Biochemist: The target is CheW from Pseudomonadota, an adaptor protein in bacterial chemotaxis. The site is mostly beta strand, with a short helical stretch and neighboring loops, and the design is a 91-residue minibinder.

Target sequence: MSSTQSQPAGEFLTFTLGDEHYGVDILKVQEIRGYDAVTRVPDAPEYIKGVINLRGTIVPVIDLRLKLRLEARYDTFTVMIVLNVEDRVVGIVVDGVSDVVPLAQEQIRPTPGFGAAVDTRFISGIGTIDERMLILLDIETLLDSADLIGTAEVEAAA

Starting binder: GLDIDVRVRVDDDGVVRVIITVRARRGRRRLVLVRFDDDEENDRREVEYPLKDDDGDVIEIVVVVERRNNNITVRVYDDDDLVFRVRFNLQ

Backbone model:
């Protein structure tokens, strides 16, 4: 009997939206902080909460719960995760963060074709840790679908 | 008080992530993460994070992470009182 050396698929930041657990690749995470007031942007979709000034960079803030059509409640435990995905910096609001955990490739399975709580376009896979499932987000696809108007304004100012 | 744990990750591109876990007596975990790119060898991050203490009062945790070349210093303040400090060498 030989064992195949398993390679980690990566480290994932685990967080919650409602009663479900989600994961995002830690390499796309720039900062985790408490949610604070944002500057509202007129005429934006409801899930675009506004912008913040993060050390001189204007960063759009998306409430991920609203983007995914989930219930959004704000309290002292509400968290903002700042993502940096290939030159795009975006804050996402979530119910809370849990930990940073490694996942082996064997712990990740393809997205089921039905019954998902979240639009499967935004799911890259399903992770399993200690019999608990993590919905792994395709964050690039999710951000592209948000049609962030602030990106054009930031580019024009450069 | 608070139980504070610090983890440091360096990826293949030399990007440094500092992960600070703060635990209250009720077992709730709070997580702060800051990032330094490999060209940010002398830089500082300050993150404010409100918590509720056991009496229901909101307190402000401030986490300061400073990088000077290969040295990372983490300081945590509870309402202006320094409650935790640690220093790491990345070498």
């Amino acid at each position: 009997m030989s064992s195949t050396q398993s390679q980690p698929a990566g480290e994932f930041l685990t967080f919650t939206l409602g009663d479900e657990h989600y994961g995002v690749d830690i390499l796309k995470v720039q900062e985790i902080r408490g949610y604070d007031a944002v500057t509202r942007v007129p005429d934006a979709p409801e899930y675009i909460k506004g912008v913040i000034n993060l050390r001189g960079t204007i960063v759009p803030v998306i409430d991920l719960r609203l983007k995914l059509r989930l219930e959004a409640r704000y309290d002292t435990f509400t968290v903002m995760i700042v993502l940096n995905v290939e030159d795009r910096v975006v804050g996402i609001v979530v119910d809370g963060v849990s930990d940073v955990v490694p996942l082996a490739q064997e712990q990740i399975r393809p997205t089921p074709g039905f019954g998902a709580a979240v639009d499967t376009r935004f799911i890259s896979g399903i992770g399993t840790i200690d019999e608990r499932m993590l919905i792994l987000l395709d964050i690039e696809t999710l951000l592209d679908s948000a049609d962030l108007i602030g990106t054009a304004e930031v580019e024009a100012a450069a | 008080g608070l139980d504070i744990d610090v983890r440091v990750r360096v990826d293949d591109d030399g990007v440094v992530r500092v992960i600070i876990t703060v635990r209250a007596r009720r077992g709730r975990r709070r997580l702060v993460l800051v990032r330094f790119d490999d060209d940010e060898e002398n830089d500082r991050r300050e993150v404010e994070y409100p918590l509720k203490d056991d009496d229901g009062d909101v307190i402000e945790i401030v986490v300061v992470v400073e990088r000077r070349n290969n040295n990372i210093t983490v300081r945590v303040y509870d309402d202006d009182d320094l409650v935790f400090r640690v220093r790491f060498n990345l070498q």

How does the binder sit there?

Structural biologist: Its third strand pairs with the target backbone at I32, flanked by contacts from its first, second and fourth strands. All structures and binding outcomes here are computed, not measured.

Biochemist: Each mutant builds on the running best, initially the starting design. What happens with R17V, I19W and R35Y?

Structural biologist: Binder R17, on strand 2, hydrogen-bonds to the target backbone at I26, L27 and V29. Binder I19 rests on target V100, and R35, on strand 3, against Q30. The mutant is far less likely to bind, by the model. No reliable pose emerges. Valine cannot make arginine's side-chain hydrogen bonds, but the new aromatic rings could also be responsible.

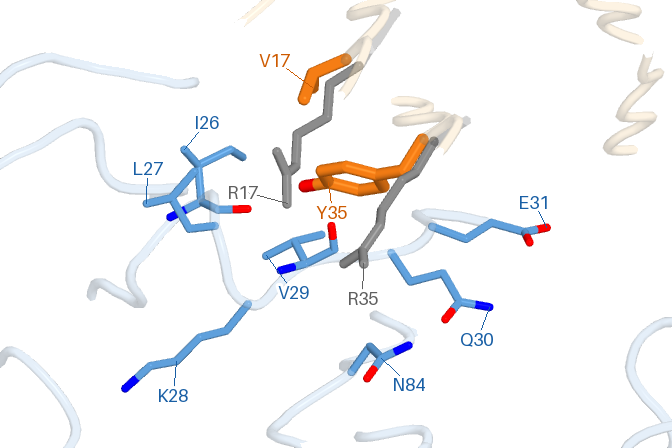
R35Y and R17V laid onto the earlier pose near target I26 to E31, with old side chains gray, new ones orange and target residues blue. Here and below, any dashes link polar atoms that lie close in one sampled model; the discussion ignores those that don't recur across predictions.

Biochemist: What about R17F, R28Y and R30Y?

Structural biologist: Besides replacing R17, this swaps two strand 3 arginines that lie against target F77. The modelled interaction gets much weaker. Binder F17 still touches target L27 but makes no hydrogen bonds, Y28 finds no lasting partner, and Y30 only grazes V79. The rings apparently fail to replace what the arginines supply.

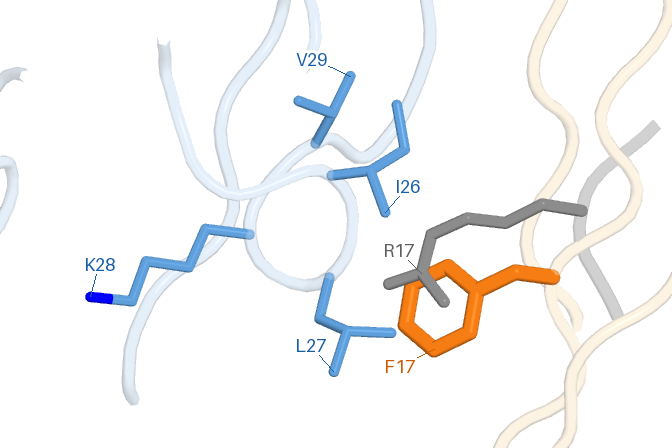
R17F beside target I26, L27, K28 and V29.

Biochemist: And R30P, L31K and E46Q?

Structural biologist: Binder R30 touches target F77, L31 packs against V97 and D99, and E46, on strand 4, has no regular partner. The calculation strongly disfavors the combination. Binder K31 keeps only D99, P30 loses F77, and the R7 salt bridge to target D99 disappears. Proline may distort the pairing strand, while lysine is a poor match for valine's nonpolar surface.

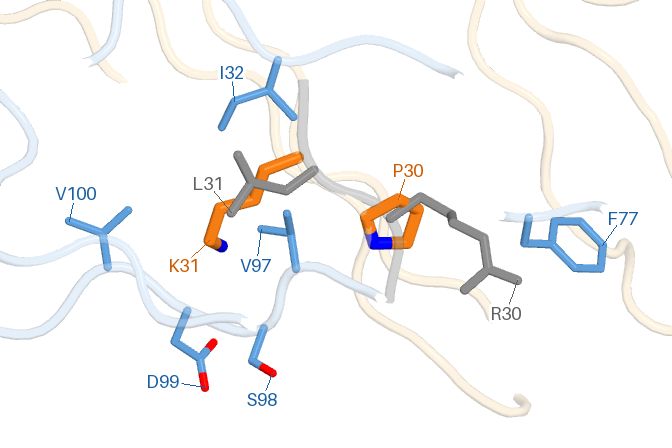
L31K and R30P near target F77, V97 and D99.

Biochemist: How does R30Y fare with L31F and E48G?

Structural biologist: The first two again alter the contacts with target F77, V97 and D99, while binder E48, on strand 4, just brushes G34. This is predicted to be very harmful. The pose is too uncertain to interpret, though phenylalanine might crowd the leucine's space and glycine might loosen the strand.

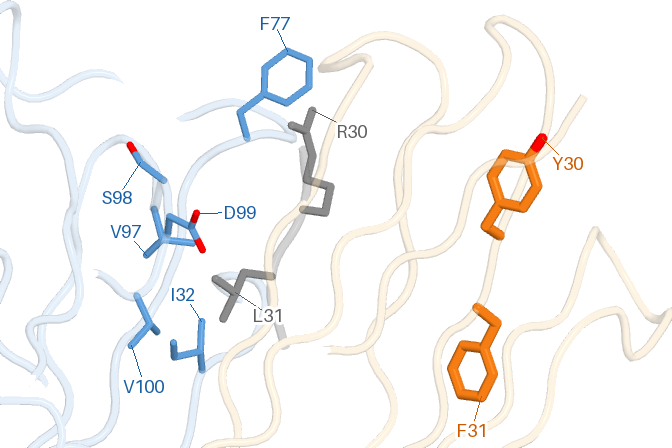
L31F and R30Y laid onto the earlier pose near target F77, V97 and D99.

Biochemist: Suppose we take R28W, R29N and V47R.

Structural biologist: Binder R28 touches target F77, and R29 hydrogen-bonds to the S98 backbone and forms a salt bridge with D99. Binder V47, on strand 4, meets target R33. Binding becomes much less likely, by the model, with no dependable pose. Placing an arginine beside target R33 could cause repulsion, but that change is not isolated.

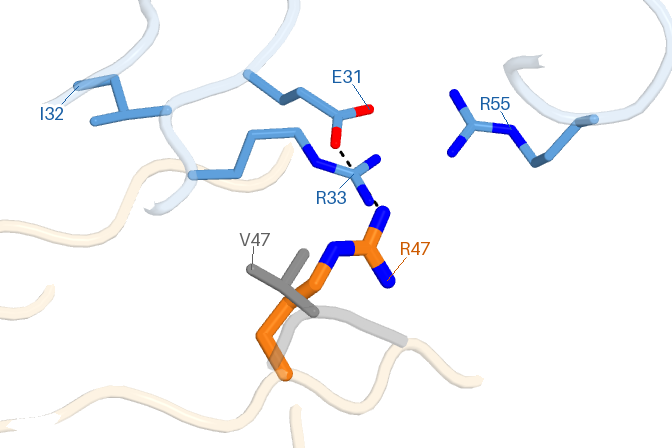
V47R near target E31, R33 and R55.

Biochemist: What do D13H, V32G and P50A do?

Structural biologist: Binder D13 is a loop residue without a steady target contact. V32, on strand 3, skims target I32, and P50, on strand 4, skims T76. The modelled interaction gets stronger, and this becomes the running best. Binder A50 packs against target T76 and F77, and E48 gains a backbone hydrogen bond with G34, although R28 and Y49 lose contacts. Removing proline may let strand 4 settle closer, but the credit belongs to the set.

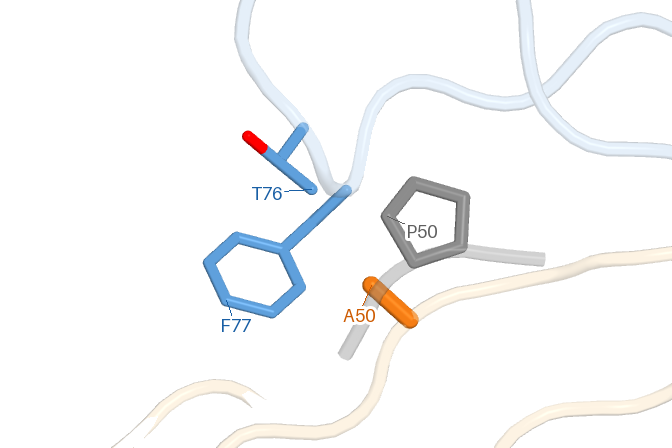
P50A beside target T76 and F77.

Biochemist: And V47I alone?

Structural biologist: In the running best, binder V47 lies against target E31. The calculation favors the change, so it is carried forward. Binder I47 reaches both E31 and R33, and L33 now touches target E31 too. Isoleucine keeps the branched shape that suits a strand, and its extra carbon probably covers more of the nonpolar stems of those charged residues.

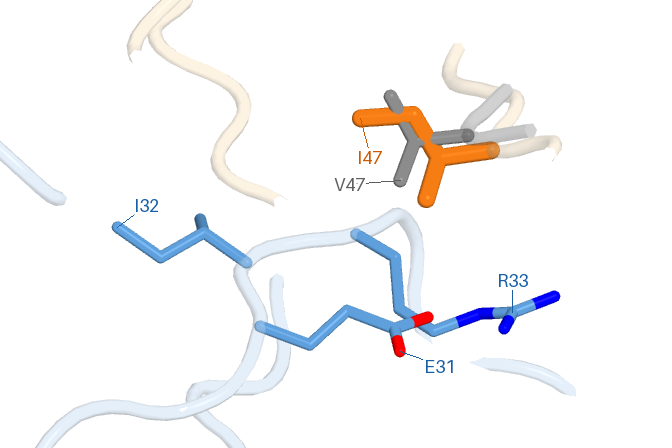
V47I beside target E31, I32 and R33.

Biochemist: What follows from R17L, R29Q and R35V?

Structural biologist: Binder R17 holds the target backbone at I26, L27 and V29, R29 engages S98 and D99, and R35 packs on Q30 and pairs with its backbone. The mutant is predicted to be very harmful, and no trustworthy pose results. Leucine's inability to donate side-chain hydrogen bonds is one plausible cause.

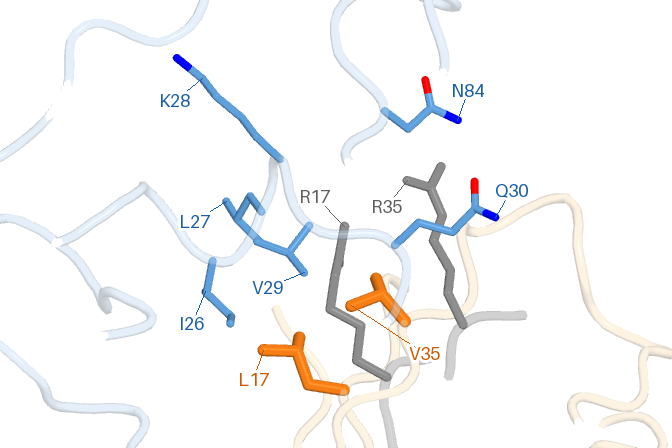
R17L and R35V near target I26 to Q30.

Biochemist: How about V34T, R45E and I47Y?

Structural biologist: Binder V34, on strand 3, scarcely meets target Q30. R45, on strand 4, sits against the like-charged R55, and I47 covers E31 and R33. The modelled interaction weakens greatly. Binder E45 does form a salt bridge with target R55, but Y47 hardly reaches E31, and the hydrogen bonds from R17 to V29 and E48 to G34 vanish. The new charge pair seemingly cannot offset the poorer fit.

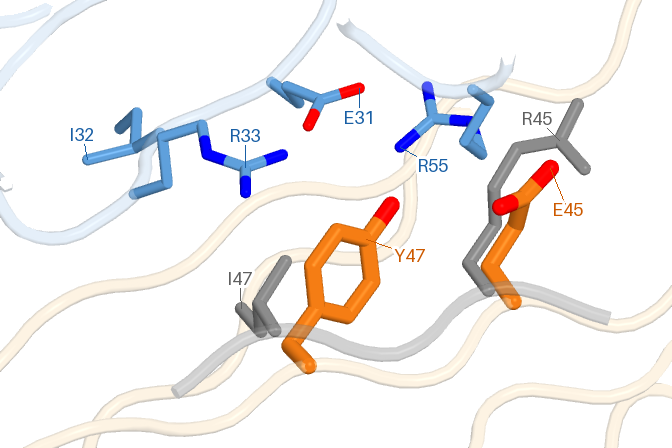
I47Y and R45E near target E31, R33 and R55.

Biochemist: What does R17W do by itself?

Structural biologist: Binder R17 packs on target I26 and L27 and hydrogen-bonds to their backbone and that of V29. The change is disfavored by the calculation. Tryptophan preserves the packing and the bonds to I26 and V29, but loses the one to L27, which binder R35 picks up. Arginine's flexible, charged tip probably serves this cluster of backbone oxygens better than a rigid ring.

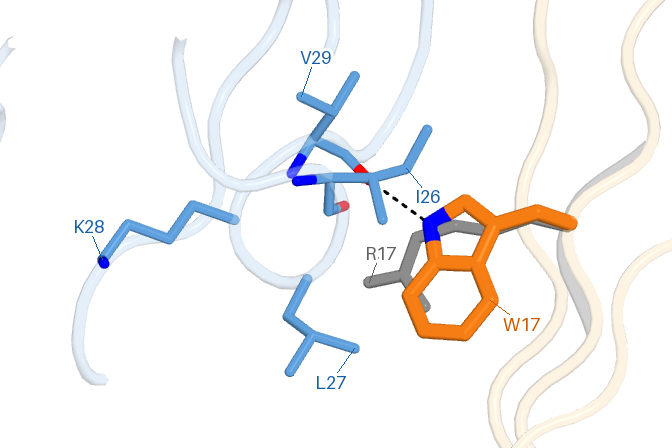
R17W beside target I26, L27, K28 and V29.

Biochemist: And V58I?

Structural biologist: Binder V58, on strand 5, rests against target F77. The change is predicted to be harmless but brings no gain, so valine stays. Isoleucine touches the same ring, suggesting the extra carbon finds little more to cover.

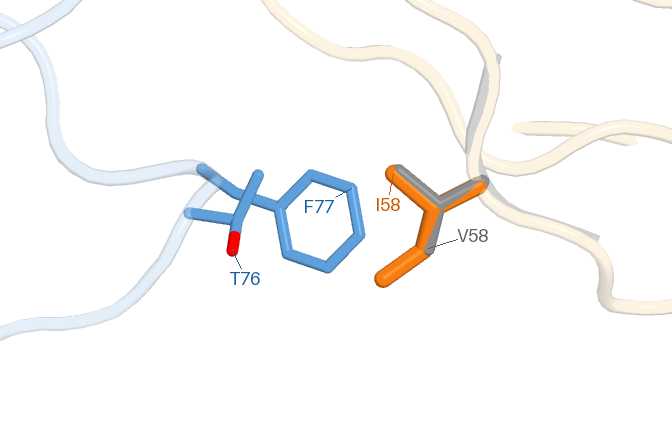
V58I near target T76 and F77.

Biochemist: What about R7I, R9N and R45F?

Structural biologist: On strand 1, binder R7 and R9 form salt bridges with target D99 and E11, respectively, while R45 adjoins R55. The calculation disfavors this mutant heavily. Binder F45 packs on target R55, but I7 and N9 lose their partners, and I19 leaves V100. Losing the salt bridges may outweigh any relief of repulsion.

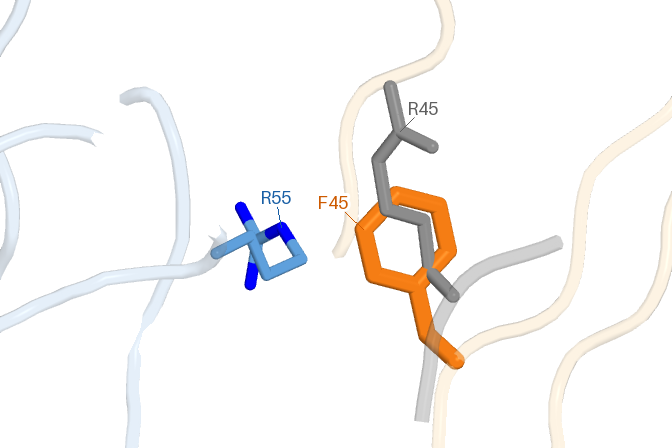
R45F beside target R55.

Biochemist: How do R35A, Y49F and K52R fare?

Structural biologist: Binder R35 packs on target Q30 and pairs with its backbone. On strand 4, Y49 lightly touches G34 and K52 leans on F77. This mutant is more likely to bind, by the model, and becomes the running best. All three replacements keep those contacts, and binder L33 loses target E31, so the contacts do not explain the gain. They do show that pairing with Q30 needs no long side chain.

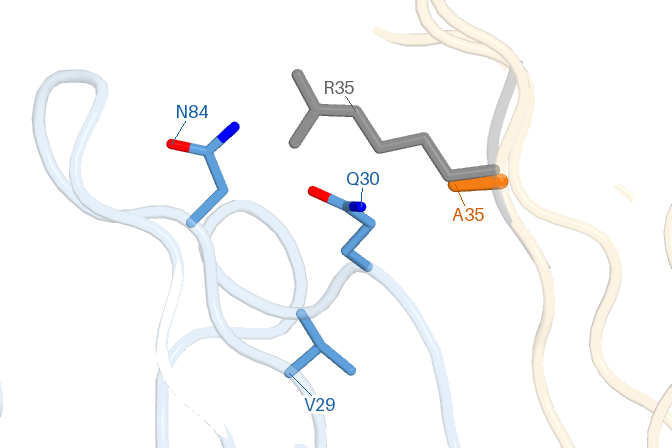
R35A near target V29, Q30 and N84.

Biochemist: And L33M with N69R and V74A?

Structural biologist: Binder L33 nestles among target I26, V29, Q30 and I32, pairing with the I32 backbone. N69, in a loop, and V74, on strand 6, have no persistent target contacts. The modelled interaction stays about the same, and the running best stands. Methionine keeps everything except Q30, probably because it is similarly sized and nonpolar.

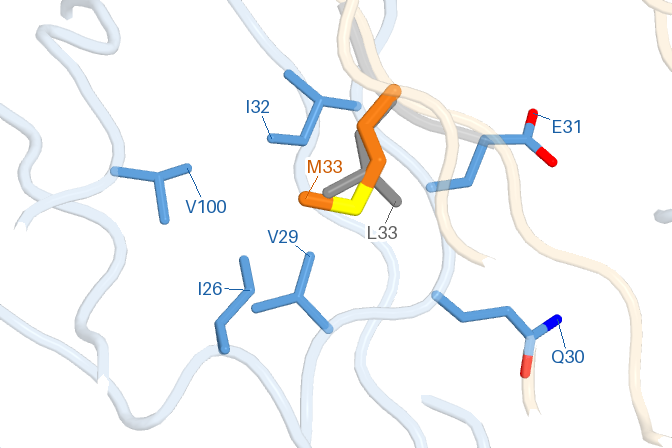
L33M near target I26, V29 and I32.

Biochemist: What if L33M comes with R29K and N71D?

Structural biologist: Binder L33 occupies that same patch, R29 forms a salt bridge with target D99, and N71, on strand 6, has no stable partner. The calculation is indifferent, so the set is not kept. Binder M33 retains leucine's contacts, while K29 preserves the charge pair and adds a hydrogen bond to the target S98 backbone. Both look like conservative swaps.

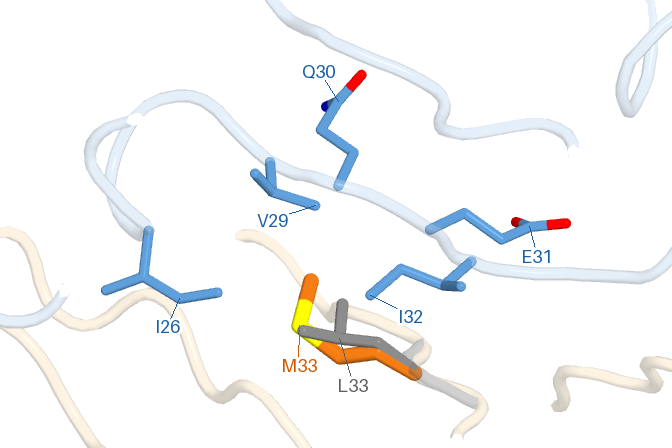
L33M among target I26, V29, Q30 and I32.

Biochemist: And L33M alone?

Structural biologist: This isolates the leucine against target I26, V29, Q30 and I32. It is predicted to be harmless, with no advantage, and leucine remains. Methionine reproduces the packing and backbone pairing, while binder E48 ends up near the like-charged target D36. Either nonpolar side chain seems to fill the space.

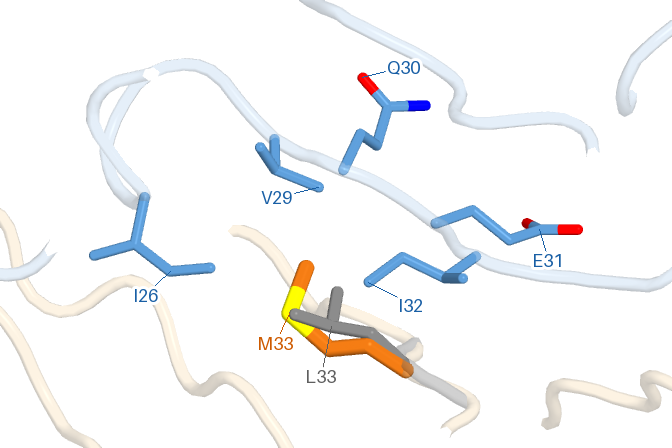
L33M with target I26 and V29 to I32.

Biochemist: What happens with R29H?

Structural biologist: Binder R29 makes the salt bridge to target D99. The mutant is about as likely to bind, by the model, and is not carried forward. Histidine gives up the bridge but packs on target S98 and hydrogen-bonds to its backbone, which may compensate.

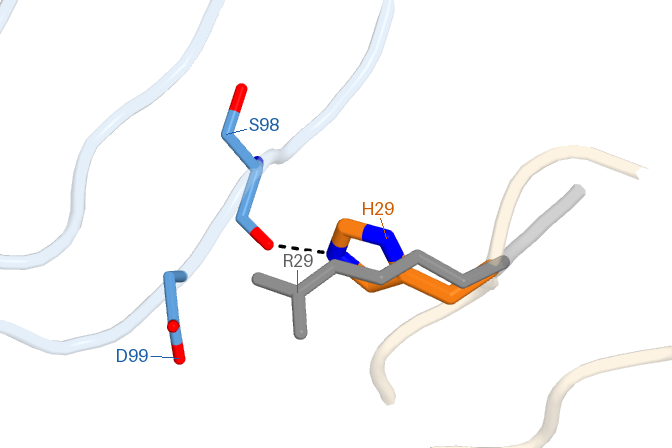
R29H beside target S98 and D99.

Biochemist: And R52Q?

Structural biologist: Binder R52 lies against target F77. The modelled interaction is essentially unchanged, so arginine stays. Glutamine packs on the same ring, suggesting that this contact does not depend on positive charge.

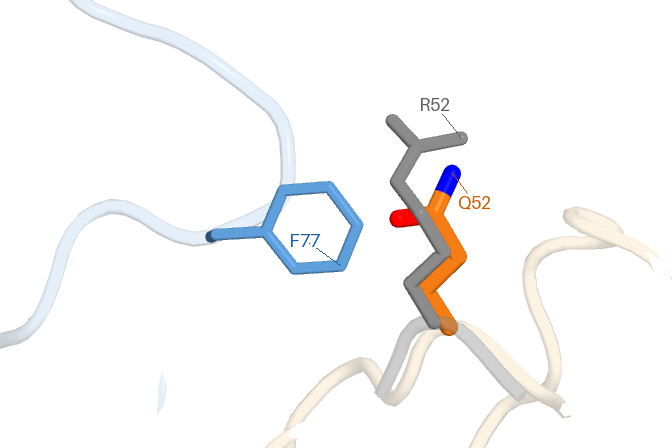
R52Q beside target F77.

Biochemist: Which design comes out best overall?

Structural biologist: The one carrying D13H, V32G, R35A, V47I, Y49F, P50A and K52R. The calculation strongly favors it over the start, and its predicted interface is confident.

Final binder: GLDIDVRVRVDDHGVVRVIITVRARRGRRRLGLVAFDDDEENDRREIEFALRDDDGDVIEIVVVVERRNNNITVRVYDDDDLVFRVRFNLQ

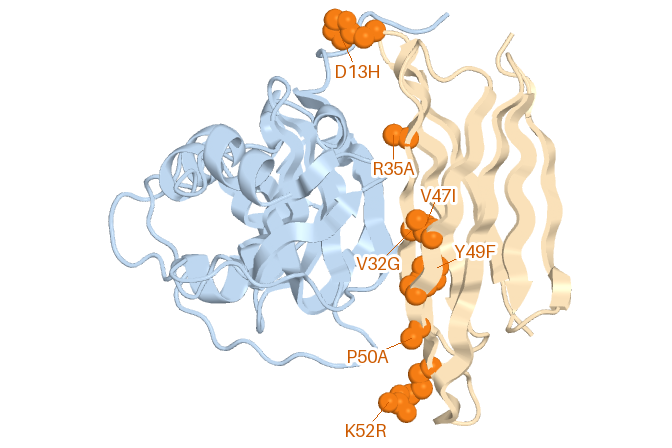
The final complex, with the target pale blue, the binder pale orange and side chains that differ from the start as orange spheres.

Biochemist: So what does this target want from a binder?

Structural biologist: The predictions favor backbone pairing, from binder positions 33, 35 and 48 to target I32, Q30 and G34. They prefer arginine at binder 17 for the target backbone at I26, L27 and V29, and isoleucine over valine at 47 for E31 and R33. Leucine or methionine suits binder 33, while 29 and 52 tolerate some polar substitutions.

Evidence from combined changes is less certain. It supports keeping binder R7 and R9 opposite target D99 and E11, L31 against V97, and R30 with a small A50 beside F77. The predictions argue against replacing binder R17 and, more tentatively, against proline in the contacting strands, arginine or tyrosine at 47, and giving up existing packing for a new salt bridge.